# Side-chain swaps in a minibinder against a bacterial four helix bundle protein

The target was a four helix bundle protein from bacteria.

Target sequence: MFRFEELEIWKLSVSYANEMYKLAGAFPQKEMYALADQLRRAAVSISNNIAEGSGGTNKDFSNFLSMAVKSALETVNILYIAENQDYISKEIRLVHYEKAEEIIRKIRSFRNRLAANE

Starting minibinder: DKLVKYLRAAIKHLIRAKIAGYKAKKSGKASDQLLDLYASAIKYYANKIADLITRIANGDEPTEDDAILLLD

Modelled complex:
């Protein structure tokens, strides 16, 4: 079992990516290769950066965790665009906004613990 | 009491999610994916309500995580 497979932040980010795929699938067909594609890629980047960073030094991992946070923020921006276009309701945006915020907090907390152990 | 305020907000979100999900289902045009998203949102707020009720009964302090429920 690889190190990243045991991390709560990785497990949460994969679950979040699966939800983003469902959400992107609710977008109209015209967005399939636009906003929906952008959402899927940003969501996958969260867990990918966690997995990739876990294979390096703590300094490398910390840098990859920063990139994971940026990708989570990108998904939040896309959620607002989707709501403004009426592709999703405010309540769907709010649920996933809170899930993204939880992931970001836990990544930042993990990053802080990583630095303290150096 | 901030936890009671957060409970009222979670209940409001649950009701709004149920109404939006019902309207989507009644339309006959919502995809299964969209209906699944509404079902997940309803479950999310139902779980949040149960958690807040328990925390109020226990006399717990609110957390920063709870404040997001006040978003409109």
């Amino acid at each position: 079992m690889f190190r990243f497979e045991e991390l709560e932040i990785w497990k949460l980010s994969v679950s979040y990516a699966n939800e983003m795929y469902k959400l992107a699938g609710a977008f109209p067909q015209k967005e399939m290769y636009a906003l929906a594609d952008q959402l899927r890629r940003a969501a996958v980047s969260i867990s990918n950066n966690i997995a990739e960073g876990s294979g390096g030094t703590n300094k490398d991992f910390s840098n990859f965790l920063s990139m994971a946070v940026k990708s989570a923020l990108e998904t939040v921006n896309i959620l607002y665009i989707a709501e403004n276009q009426d592709y999703i309701s405010k309540e769907i945006r709010l649920v996933h906004y809170e899930k993204a915020e939880e992931i970001i907090r836990k990544i930042r907390s993990f990053r802080n613990r990583l630095a303290a152990n150096e | 009491d901030k936890l009671v305020k957060y409970l009222r907000a979670a209940i409001k979100h649950l009701i709004r999610a149920k109404i939006a999900g019902y309207k989507a289902k009644k339309s006959g045009k919502a995809s299964d994916q969209l209906l699944d998203l509404y079902a997940s949102a309803i479950k999310y707020y139902a779980n949040k309500i149960a958690d807040l009720i328990t925390r109020i009964a226990n006399g717990d302090e609110p957390t920063e995580d709870d404040a997001i429920l006040l978003l409109d």

Nothing here was measured experimentally: both the structures and the effects on binding were computational predictions.

## Contacts along the three binder helices

The first step paired p.Ala17Glu in binder helix 1 with p.Leu34Val in helix 2, and was expected to reduce affinity sharply. Ala17 had rested against target Glu91, while Leu34 had only grazed target Ala26 and Ile92. The variant could not be placed reliably on the target. A larger, acidic side chain beside Glu91 was a plausible cause, though the swaps were not separated.

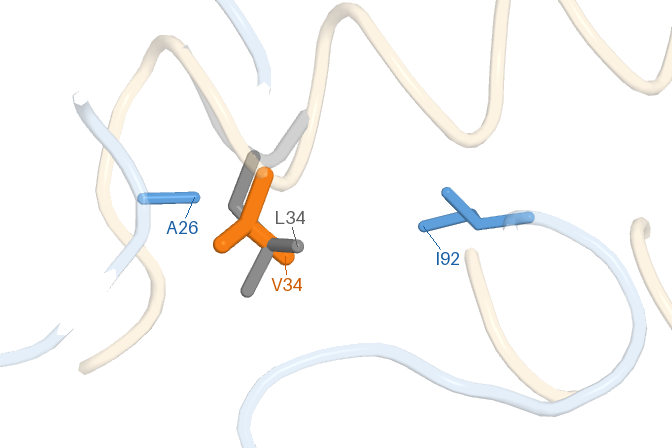
The p.Leu34Val swap laid onto the earlier design's pose, with the old side chain gray, the new one orange, and target Ala26 and Ile92 blue. Only one of the repeated predictions is pictured each time, with dashes for its possible hydrogen bonds; some don't hold up in repeat predictions, and the text doesn't count them.

With p.Gln33Ala in helix 2, predicted affinity stayed about the same. Glutamine had leaned on target Gly25, and alanine touched neighbouring Ala26 instead, suggesting that the long polar side chain had added little. The starting design remained the reference, the best design so far and the basis for the next step.

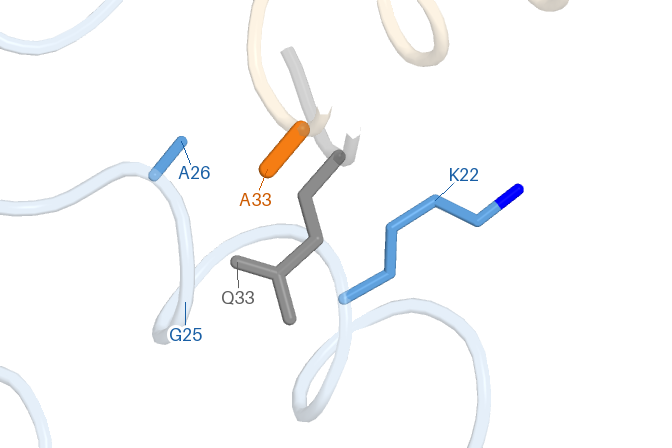
Binder p.Gln33Ala beside target Lys22, Gly25 and Ala26.

Back in helix 1, p.Ala17Arg was expected to reduce affinity greatly. Alanine's contact with target Glu91 gave way to a complex with no dependable arrangement. Arginine could in principle have paired with that glutamate, so space probably mattered more here than charge.

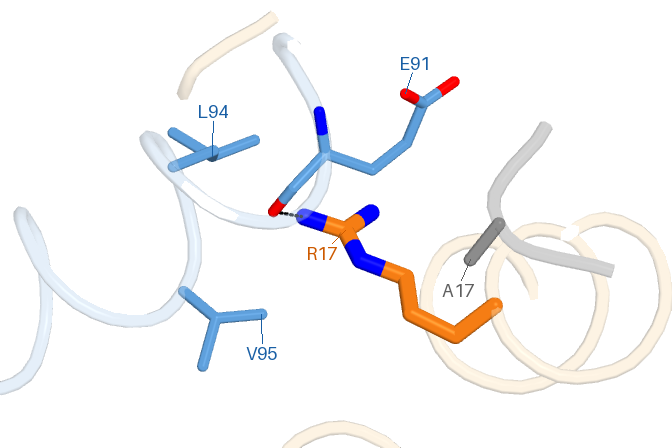
Binder p.Ala17Arg with target Glu91, Leu94 and Val95.

In helix 3, p.Asp65Ser was expected to enhance affinity, and it entered the reference. Aspartate had formed a salt bridge with target Arg105 but also sat near the negative charge of target Glu101. Serine only brushed both, and binder Leu37 lost contact with target Lys22. Relief from repulsion apparently outweighed the lost salt bridge.

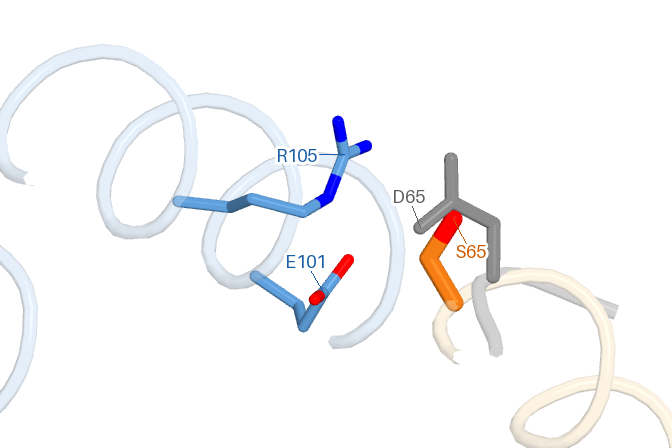
The p.Asp65Ser swap near target Glu101 and Arg105.

## The binder's tail and the middle of helix 2

At the binder's C terminus, p.Asp72Trp reduced predicted affinity and was dropped. Aspartate had scarcely reached target Lys90 and Arg93, whereas tryptophan lay against both and against target Leu94. The added contact did not pay off, perhaps because an acidic residue suited this basic patch better than a bulky ring.

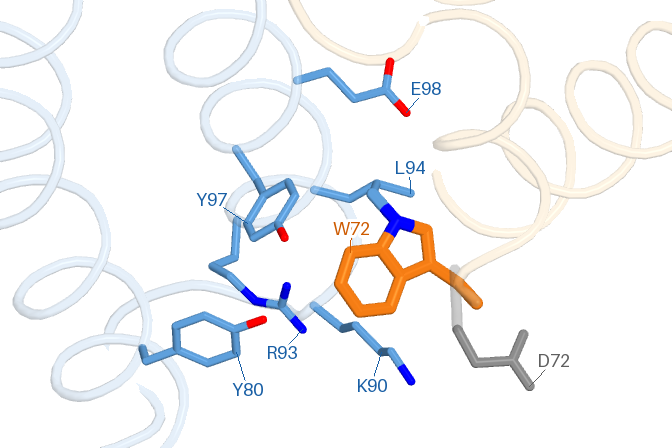
Binder p.Asp72Trp among target residues including Lys90, Arg93 and Leu94.

Next came p.Tyr45Phe in helix 2, which was expected to enhance affinity substantially and was carried forward. The ring kept its contact with target Val95 and also met target Glu91. Elsewhere, binder His13 reached target Leu94 and binder Ser65 gained a hydrogen bond to target Glu101, while binder Tyr44 left target Lys99. Burying a hydroxyl without a partner is costly, so removing it may have let the ring settle more comfortably.

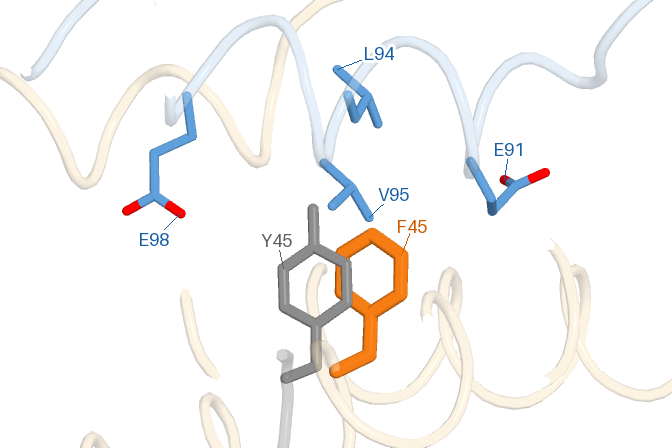
The p.Tyr45Phe swap facing target Glu91, Leu94, Val95 and Glu98.

## Around target Gly25 and the helix from Glu91 to Glu101

Combining p.Gln33Ala with p.Ser65Asp was expected to reduce affinity steeply, and the reference stood. Alanine kept target Gly25 but lost Ala26, while aspartate replaced the hydrogen bond to target Glu101 with a close approach of like charges. Given the earlier single swaps at these positions, the returning aspartate seemed the likelier cause.

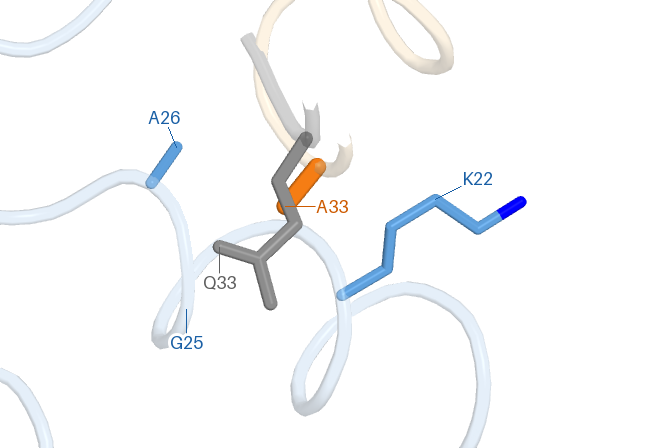
Binder p.Gln33Ala, one swap of the pair, with target Lys22, Gly25 and Ala26.

A large reduction in affinity was predicted for p.His13Phe in helix 1 together with p.Leu71Asp in the tail. Phenylalanine touched target Glu91 and Leu94 but could not make histidine's hydrogen bond to Glu91. Aspartate traded leucine's hydrophobic contacts with target Leu94 and Tyr97 for a salt bridge to target Arg93. Hydrogen bonds from binder Ser65 and the Asp72 backbone also disappeared. Either swap could have been responsible, and neither was kept.

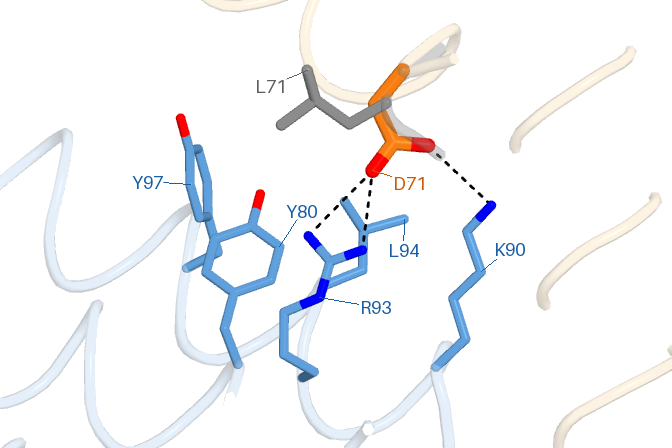
The p.Leu71Asp swap near target Arg93, Leu94 and Tyr97.

The step joining p.Gln33Ala to p.Ile68Asp in helix 3 was expected to reduce affinity markedly. Ile68 had lain across target Tyr97, Glu98 and Glu101. Aspartate still touched Tyr97 and Glu98 but brought negative charge close to both glutamates, and binder Ser65 lost its hydrogen bond. Repulsion was a reasonable explanation, although Ala33 also slipped off target Gly25 and Ala26.

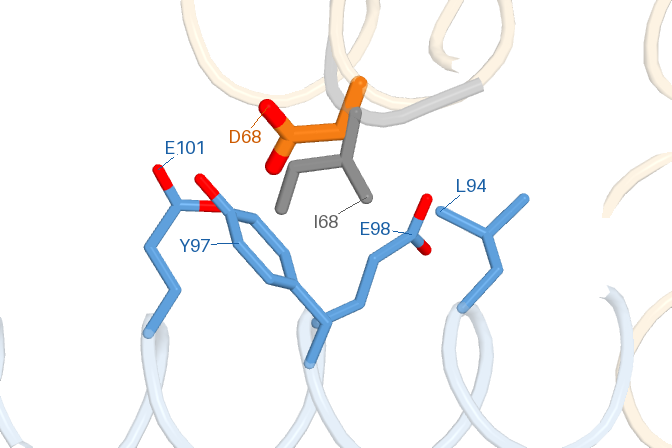
Binder p.Ile68Asp against target Leu94, Tyr97, Glu98 and Glu101.

On its own, p.Ala17Lys in helix 1 greatly reduced expected affinity. Where alanine had fitted against target Glu91, lysine left no trustworthy model of the complex. The result echoed arginine and supported the idea that this position had little room for a long side chain.

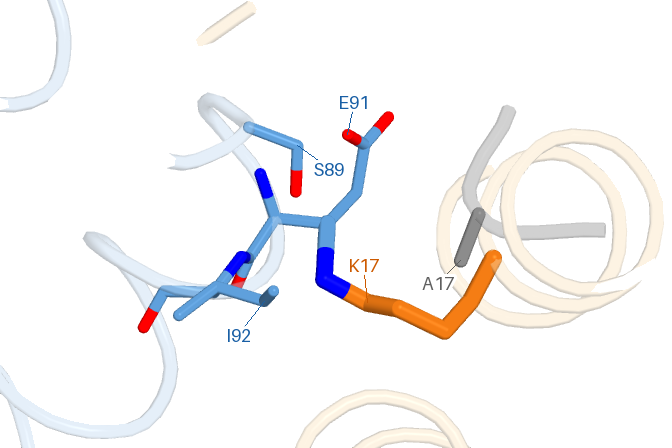
The p.Ala17Lys swap beside target Ser89, Glu91 and Ile92.

## Facing target Glu91 and Ile92

In helix 2, p.Leu37Phe was expected to reduce affinity, so leucine stayed. It had nestled against target Leu23 and Ile92, and phenylalanine kept both while adding target Lys22 and His96. Binder Gln33, however, lost target Ala26. The larger ring may have nudged the helix out of its preferred fit, but the contacts gave no clear answer.

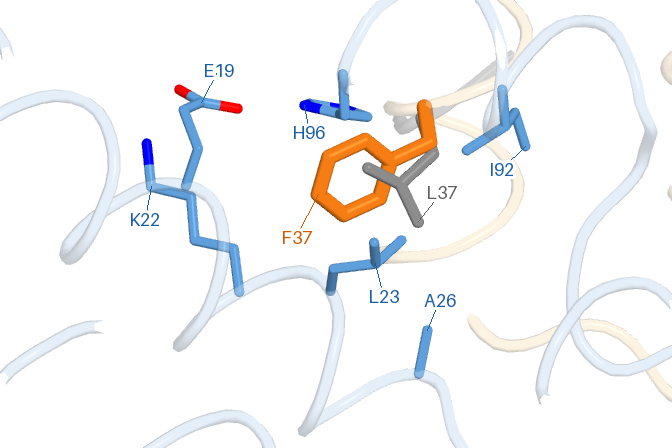
Binder p.Leu37Phe among target residues including Lys22, Leu23, Ile92 and His96.

The helix 1 swap p.Ala20Asp was expected to enhance affinity and became part of the reference. Alanine had made no consistent target contact, and aspartate sat near target Glu91, normally an unfavorable pairing. Its own contacts therefore did not explain the gain. An indirect effect was possible, since binder His13 now nestled against Glu91 and binder Arg16 was no longer close to the positive charge of target Lys90.

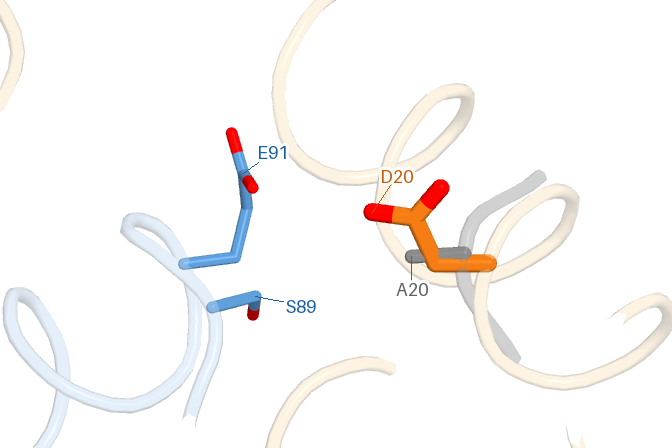
The p.Ala20Asp swap with target Ser89 and Glu91.

Predicted affinity fell sharply with p.His13Lys on the same helix. Lysine preserved the contacts with target Glu91 and Leu94, but lost the hydrogen bond to Glu91 and put a positive charge near target Lys90. Both replacements tried for His13 lacked that bond, which suggested that it mattered.

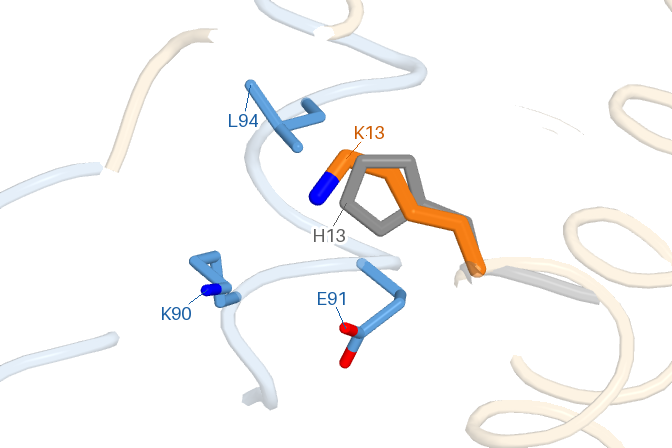
Binder p.His13Lys next to target Lys90, Glu91 and Leu94.

## The terminal loop and the length of helix 2

Together, p.Leu71Lys and p.Asp72Glu were expected to reduce affinity, and the reference was unchanged. Lysine stayed against target Tyr97 but gave up target Leu94, while glutamate preserved the backbone hydrogen bond to target Arg93. Binder Ile68 also lost target Glu101. Poorer hydrophobic cover of Leu94 may have contributed, though neither swap was tried alone.

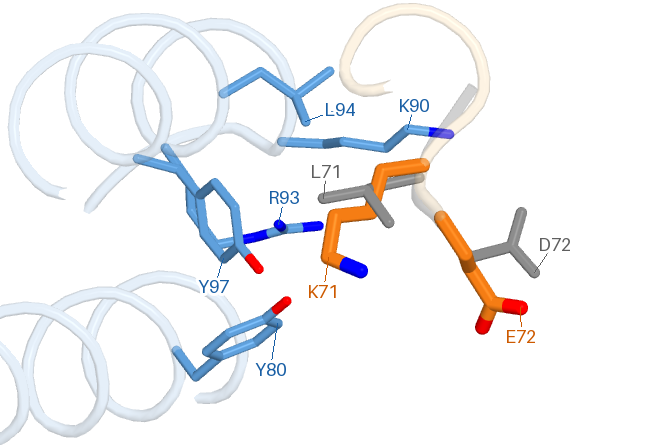
Binder p.Leu71Lys and p.Asp72Glu near target Arg93, Leu94 and Tyr97.

For p.Leu37Val with p.Lys48His, the prediction was a large reduction in affinity. Valine retained target Leu23 and Ile92 and added target Lys22, but histidine lost lysine's salt bridge to target Glu98 and found no lasting partner. Binder Glu64 also came near the like charge of target Glu101. A new salt bridge from binder Asp36 to Lys22 evidently did not compensate. The loss at Glu98 was a plausible cause, but the smaller valine could not be ruled out.

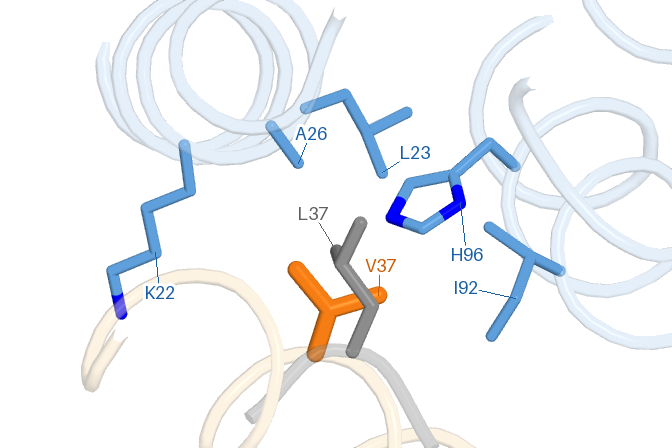
The p.Leu37Val swap with target Lys22, Leu23, Ala26, Ile92 and His96.

Pairing p.Gln33Ile with p.Ser40Gln in helix 2 was expected to enhance affinity, and both were kept. Isoleucine held on to target Gly25 and Ala26 and added target Lys22. Glutamine formed a hydrogen bond to target Glu19, where the shorter serine had made no stable contact. Binder Asp36 and Leu37 also engaged Lys22, although Leu37 left target Leu23 and binder Phe45 left target Val95. Better nonpolar contact, longer polar reach or both could have produced the gain.

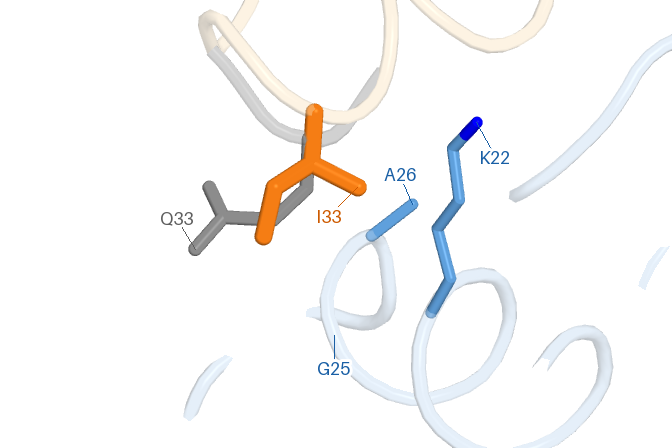
Binder p.Gln33Ile against target Lys22, Gly25 and Ala26.

## The whole interface

The best design overall carried p.Ala20Asp, p.Gln33Ile, p.Ser40Gln, p.Tyr45Phe and p.Asp65Ser, and its predicted affinity was far higher than that of the start.

Final sequence: DKLVKYLRAAIKHLIRAKIDGYKAKKSGKASDILLDLYAQAIKYFANKIADLITRIANGDEPTESDAILLLD

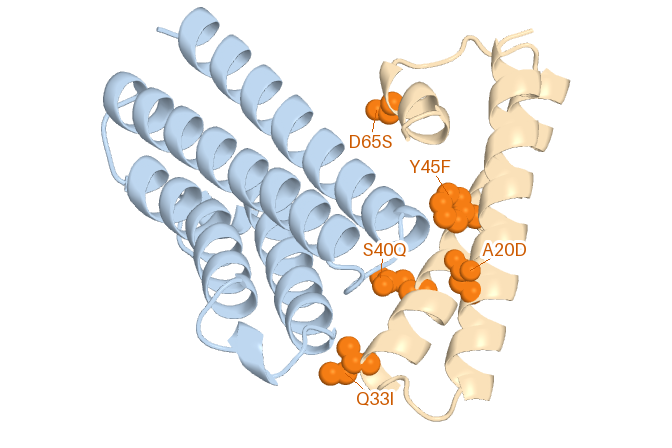
The final complex, with the target pale blue, the binder pale orange and the side chains that differ from the start as orange spheres.

The predictions favored a binder that covered the target's Ile92, Leu94, Val95 and Tyr97 with well-fitted hydrophobic side chains. That meant leucine at binder positions 37 and 71, isoleucine at 68, and phenylalanine rather than tyrosine at 45, although the evidence for 68 and 71 came only from paired swaps. Binder Tyr38 and Tyr44 also lined this surface but were never varied. Opposite target Glu91, the predictions preferred a small alanine at 17 and a hydrogen-bonding histidine at 13, with aspartate at 20 helping for unclear reasons.

Around that core, they favored a neutral serine at binder position 65 beside target Glu101. Paired swaps gave more tentative support to lysine at 48 for target Glu98, and to isoleucine at 33 with glutamine at 40 for the target helix carrying Glu19 and Lys22. They argued against long side chains at binder position 17, acids at 65 or 68, charges at 71, and bulky rings at 37 or 72, where touching more of the target still lowered predicted affinity.